Sequence variants of a minibinder against LSm5

The starting design is a 93-residue minibinder that lays two helices and a strand against its target, the U6 snRNA-associated Sm-like protein LSm5. All structures and outcomes described here are computed predictions, and none has been checked by experiment.

Target sequence: MAANVTTNPSQLLPLELVDKCIGSRIHIVMKSDKEIVGTLLGFDDFVNMVLEDVTEFEITPEGRRITKLDQILLNGNNITMLVPGGEGPEV

Starting design: SLEEELERRRRIIKRKIRRALEIIEELGVPLEVMMRVLFPGYIEIKRNPEDGSPEEVVRIYEENASPLGLELINLLREIIRMLREYIRLRRQQ

In silico complex, binder last:
């Protein structure tokens, strides 16, 4: 990656690990109060990701909100953590 | 070889993802909003003309898309089709 936009020191080296998750469920923790679980279809060198069968979890003052999405394009700049395996808080 | 074919497909897909992101930026859709938006359309943000702040997020379906918006929709469909084909080919290993 040409720039370290997330400043997450542990995640920029293991693009090979992300590549192994293609076709599998992954769990993404965003810089906001959102978490995303979905099937990773692909990514680019900046860890921008295309996912399908997505569940989004958001903590709001009124509780946890769960949103289902068919496909998303995720900007890698907003990712804090990637967890292979894709269980998330609610599987 | 299969490895060469997979690499060729990866390069094409990566270029298309980059192009899609360029279009999203040109259309003025905040990337945070787009990252959670459903297809088959895209979201266009109406802005307060006085200070430029976002007032409303509007989904634009294919039949109402600008030429650039239509390019984005078609590109995203193609990216997903290519990714599914790539995964199927890769799994034949």
């Amino acid at each position: 990656m040409a720039a370290n936009v997330t400043t997450n020191p542990s995640q920029l080296l293991p693009l090979e690990l992300v590549d192994k998750c293609i076709g599998s469920r992954i769990h993404i923790v965003m810089k906001s109060d959102k978490e995303i679980v979905g099937t990773l279809l692909g990514f680019d060198d900046f860890v921008n990701m295309v996912l399908e069968d997505v569940t989004e979890f958001e903590i709001t003052p009124e509780g946890r909100r769960i949103t289902k999405l068919d496909q998303i394009l995720l900007n890698g700049n907003n990712i804090t953590m990637l967890v292979p395996g894709g269980e998330g808080p609610e599987v | 070889s299969l490895e060469e074919e997979l690499e060729r497909r990866r390069r094409i897909i990566k270029r298309k993802i980059r192009r899609a992101l360029e279009i999203i930026e040109e259309l003025g859709v905040p990337l945070e909003v787009m990252m959670r938006v459903l297809f088959p359309g895209y979201i266009e943000i109406k802005r307060n003309p006085e200070d430029g702040s976002p007032e409303e997020v509007v989904r634009i379906y294919e039949e109402n898309a600008s030429p650039l918006g239509l390019e984005l929709i078609n590109l995203l469909r193609e990216i997903i089709r290519m990714l599914r084909e790539y995964i199927r080919l890769r799994r034949q290993q």

On binder helix 1, K14 forms a salt bridge with target D45, I17 rests on target D44, and L21 meets target N48 and L73. On the strand, M35 and L38 make largely nonpolar contacts, while R36 pairs with target E56. Helix 2 covers the surface around target L41 with I80, L83 and I87, and its R84, R90 and R91 reach target E52, D19 and the G23 backbone, respectively. Each candidate is a single mutation of the working design, the best binder so far, and is compared with it.

(1) R84Y, in helix 2, is predicted to bind more weakly and is dropped. Tyrosine lies against target L41 and E52 and hydrogen-bonds to the latter, but cannot reproduce the arginine's salt bridge. Binder I87 and R91 also lose target G23, and binder I17 leaves target D44. A neutral hydrogen bond seems a poor replacement for this charge pair.

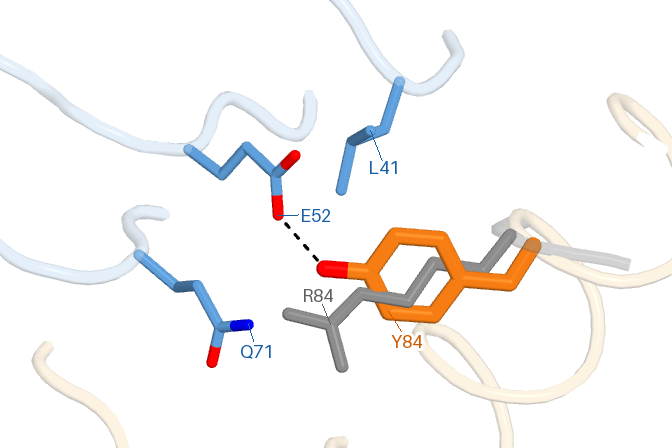
R84Y with target L41, E52 and Q71; close-ups show the old side chain in gray, the new one in orange and target residues in blue. Dashes in these pictures mark polar contacts in a single prediction; the text follows the consensus of the predictions, so the two can differ.

(2) With V33N, in the loop before the strand, predicted affinity rises sharply, and the candidate becomes the working design. Neither residue has a stable contact with the target, so the effect is probably indirect. The backbone of binder L31 gains a hydrogen bond to target N75, and binder E55 forms a salt bridge with target K34. Binder K46 replaces R36 as the like charge near that lysine, and binder M35 leaves target L74.

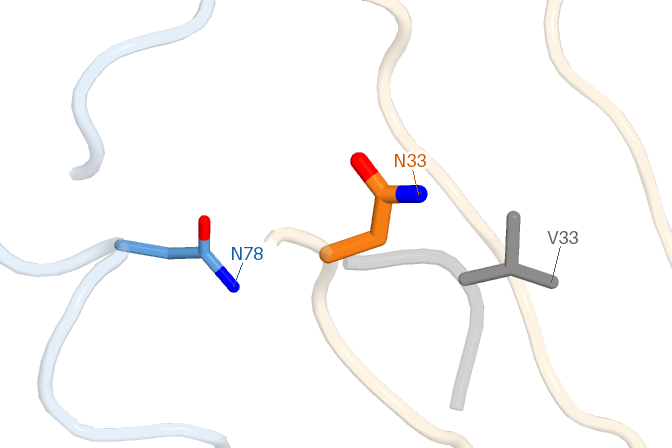
V33N beside target N78, with the old binder superimposed on the new pose.

(3) F39G, in the strand, leaves predicted affinity about the same and is not kept. Phenylalanine only grazes target D70, and glycine makes no lasting contact. Binder R36 gains a backbone hydrogen bond with target L73 but loses its salt bridge to target E56, changes that may offset each other.

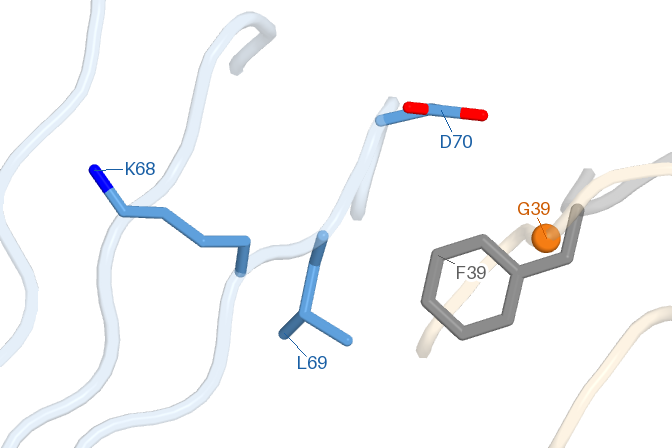
F39G with target K68, L69 and D70.

(4) The helix 2 candidate I80L is predicted to bind about as tightly as the working design, so I80 stays. Both isomers rest against target Q71, suggesting that either branching pattern fits this spot.

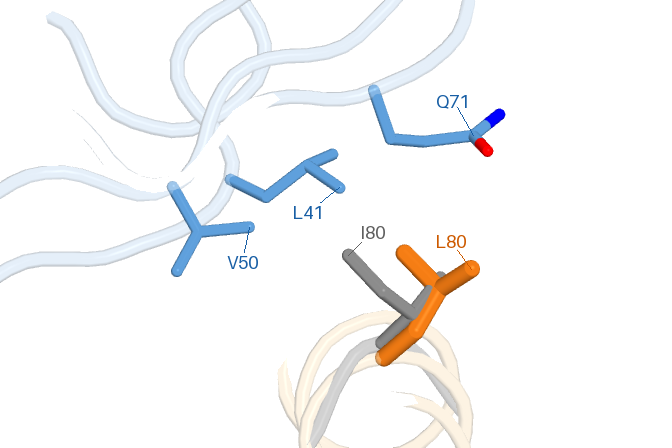
I80L with target L41, V50 and Q71.

(5) In helix 1, R10I makes little difference to predicted affinity and is set aside. Arginine is at the limit of reach of target D19, and isoleucine finds no regular partner. Removing so marginal a charge apparently costs little.

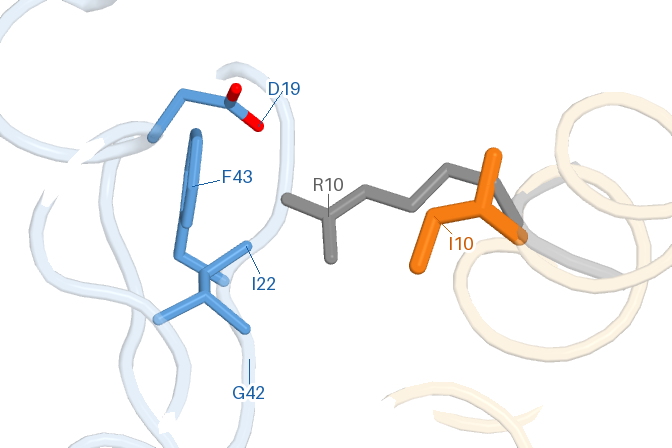
R10I with target D19, I22, G42 and F43.

(6) Predicted affinity holds steady with R10M at the same position, and arginine is retained. The flexible methionine brushes target F43 instead of D19, exchanging one faint contact for another.

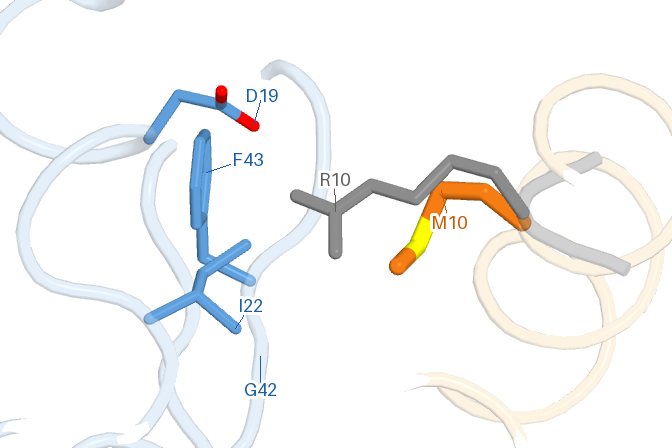
R10M with target D19, I22, G42 and F43.

(7) R10F is predicted to bind about equally well and is not adopted. Where arginine hardly reaches target D19, the aromatic ring settles against target I22 and F43. Although this is a sensible nonpolar match, the added packing brings no evident advantage.

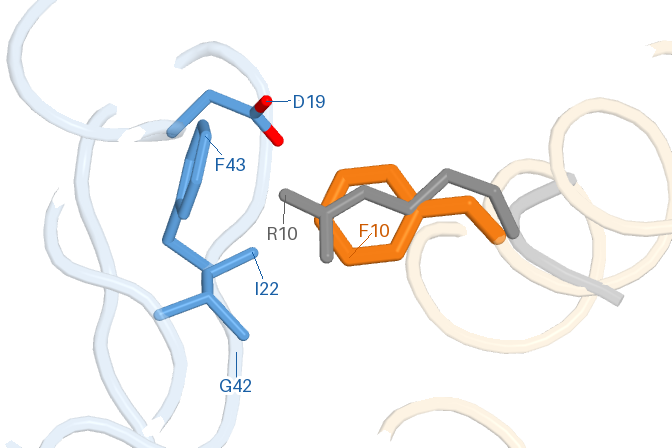
R10F with target D19, I22, G42 and F43.

(8) With R90I, near the end of helix 2, predicted affinity falls steeply, and the mutation is discarded. Arginine holds target D19 through both a salt bridge and a hydrogen bond to its backbone. The short, nonpolar isoleucine can form neither and only skims target I22. Losing this anchor is the likely cause, although the bridge between binder E55 and target K34 disappears too.

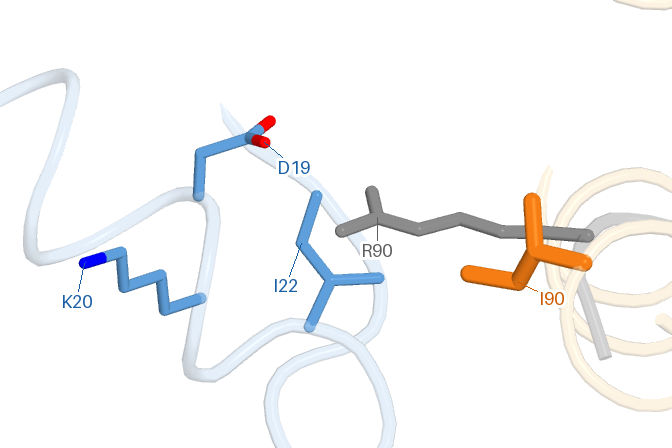
R90I with target D19, K20 and I22.

(9) The strand candidate V37L is predicted to bind much more weakly, so valine remains. Valine lightly touches target Q71, I72 and L73, whereas leucine presses on L73. That closer contact does not itself explain the result. Binder E55 loses its salt bridge to target K34 and binder K46 no longer lies near that lysine, so the larger side chain may disturb how the binder sits.

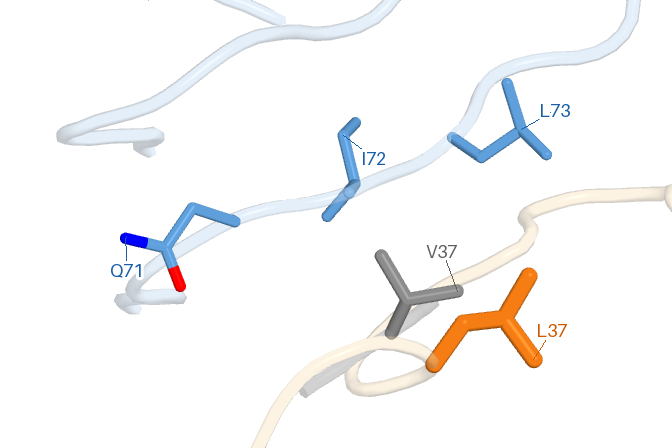
V37L with target Q71, I72 and L73.

(10) N33S, in the loop, leaves predicted affinity essentially level, and N33 is kept. Serine, like asparagine, has no persistent target contact. Their similar performance suggests that the earlier gain comes from replacing valine with a small polar residue, perhaps easing the loop's conformation, and does not require an amide.

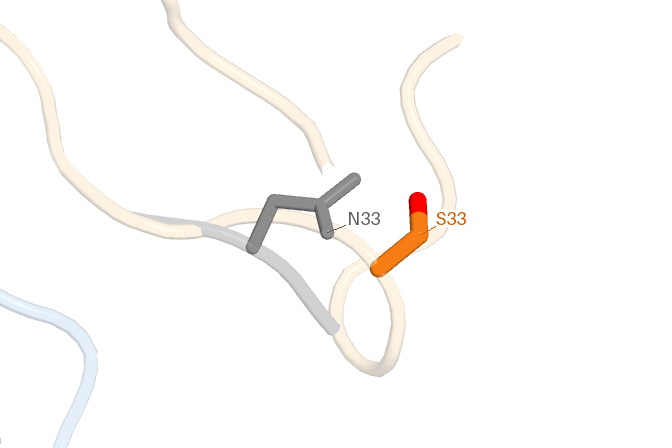
N33S with the old binder superimposed on the new pose and no target residue near enough to draw.

(11) The loop mutation E55W produces no appreciable change in predicted affinity and is not carried forward. Glutamate pairs with target K34 but also lies near the like-charged target E58, while tryptophan engages neither. Attraction and repulsion are removed together and may cancel. This also cautions against blaming that salt bridge alone for the R90I and V37L results.

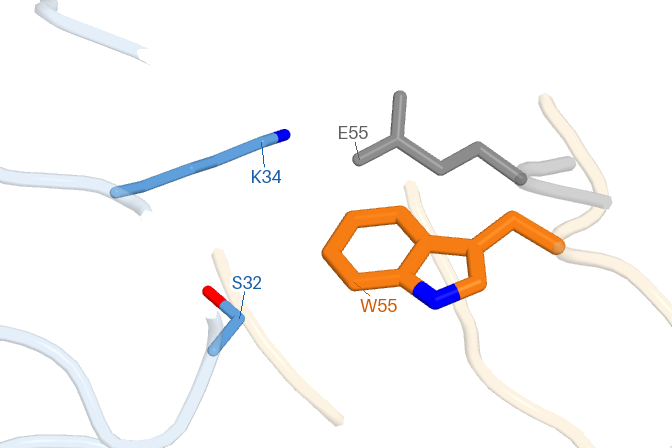
E55W with target S32 and K34.

(12) R36L, in the strand, is predicted to bind more tightly and joins V33N in the working design. The salt bridge to target E56 gives way to a backbone-to-backbone hydrogen bond with target L73. Binder M34 now pairs similarly with target N75, binder N33 gains a backbone hydrogen bond to target N77, and binder M35 meets target I72, although binder L31 releases target N75. Leucine appears to help by letting the strand pair more fully with the target's backbone.

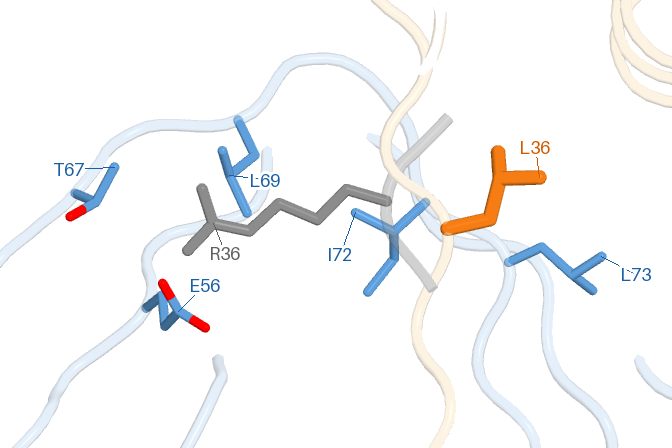
R36L with target E56, T67, L69, I72 and L73.

(13) At the neighboring strand position, M35W leaves predicted affinity much as it is, and methionine stays. Tryptophan keeps the contacts with target I72 and L74 and extends to M30, K34, E56 and L69. Meanwhile, binder M34 loses its packing against target N75, and binder N48 its hydrogen bond to target K34. The ring fits, but these losses may balance its broader coverage.

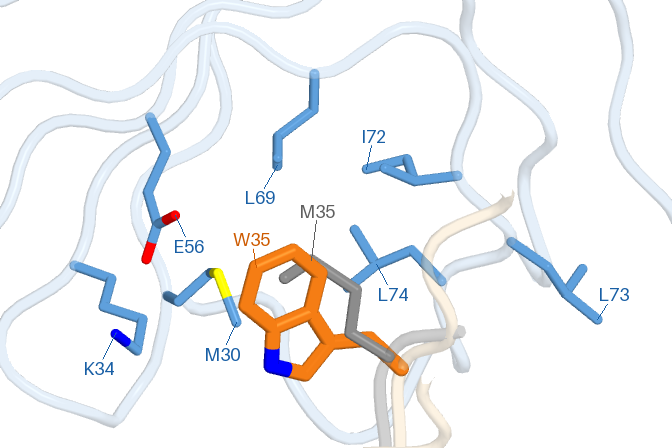
M35W with target M30, K34, E56, L69, I72, L73 and L74.

(14) Back in helix 1, R10K is predicted to bind with similar strength and is not retained. Lysine turns the arginine's faint approach to target D19 into a salt bridge, while the hydrogen bond from binder N48 to target K34 is lost. Position 10 thus seems indifferent to the charged, aliphatic and aromatic residues tried.

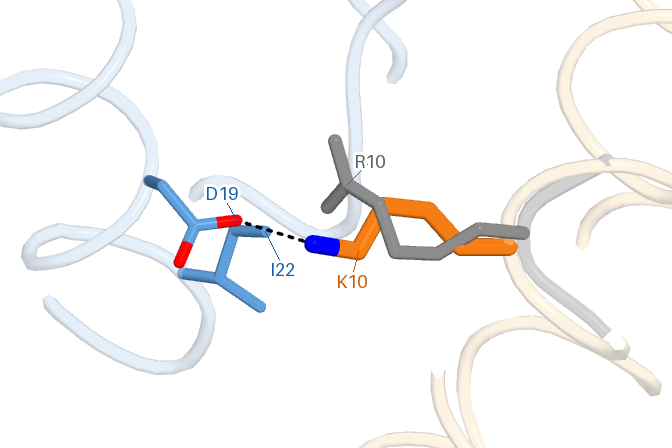
R10K with target D19 and I22.

(15) With L36M, predicted affinity hardly moves, so leucine remains in the strand. Methionine preserves the backbone hydrogen bond with target L73 and adds packing against it, while binder I87 loses target G23. The shared backbone pairing probably matters more than the choice between these nonpolar side chains.

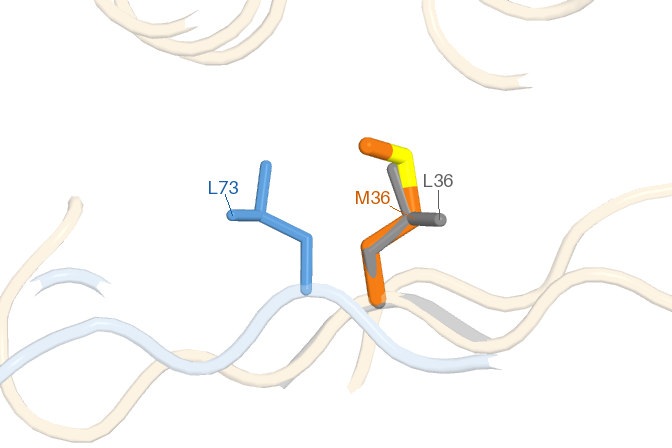
L36M with target L73.

(16) M34S, also in the strand, is predicted to bind about as well as the working design and does not replace it. Serine gives up the methionine's packing against target N75 but keeps the backbone hydrogen bonds to target N75 and N78. This position appears to contribute chiefly through its main chain.

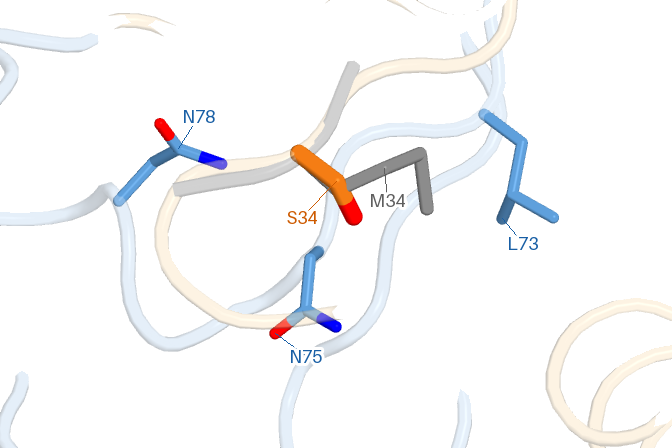
M34S with target L73, N75 and N78.

The best design overall carries V33N and R36L. It is predicted to bind far more tightly than the starting design, and its interface is modelled with confidence.

Final design: SLEEELERRRRIIKRKIRRALEIIEELGVPLENMMLVLFPGYIEIKRNPEDGSPEEVVRIYEENASPLGLELINLLREIIRMLREYIRLRRQQ

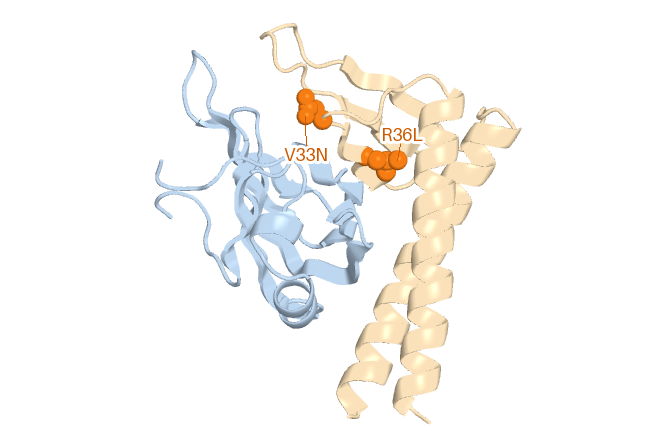
The whole final complex, with the target in pale blue, the binder in pale orange and side chains that differ from the start as orange spheres.

Against LSm5, the predictions favor a binder strand whose backbone at positions 34, 36 and 38 pairs with target N75, L73 and Q71. They prefer asparagine or serine to valine at binder position 33, leucine or methionine to arginine at 36, and the compact valine at 37. Methionine or tryptophan at 35 covers target I72 and L74.

On helix 2, the favored arrangement has nonpolar residues at 80, 83 and 87 over the surface formed by target I22, L41, V50 and Q71, flanked by arginines at 84 and 90 that pair with target E52 and D19. Binder K14, L21, L83, I87 and R91 all make modelled contacts, but no candidate tests them. Positions 10, 34, 39 and 55 tolerate the replacements tried, and extra side-chain contact alone is no reliable route to higher predicted affinity. The changes to avoid are tyrosine at 84 and, above all, isoleucine at 90 or leucine at 37.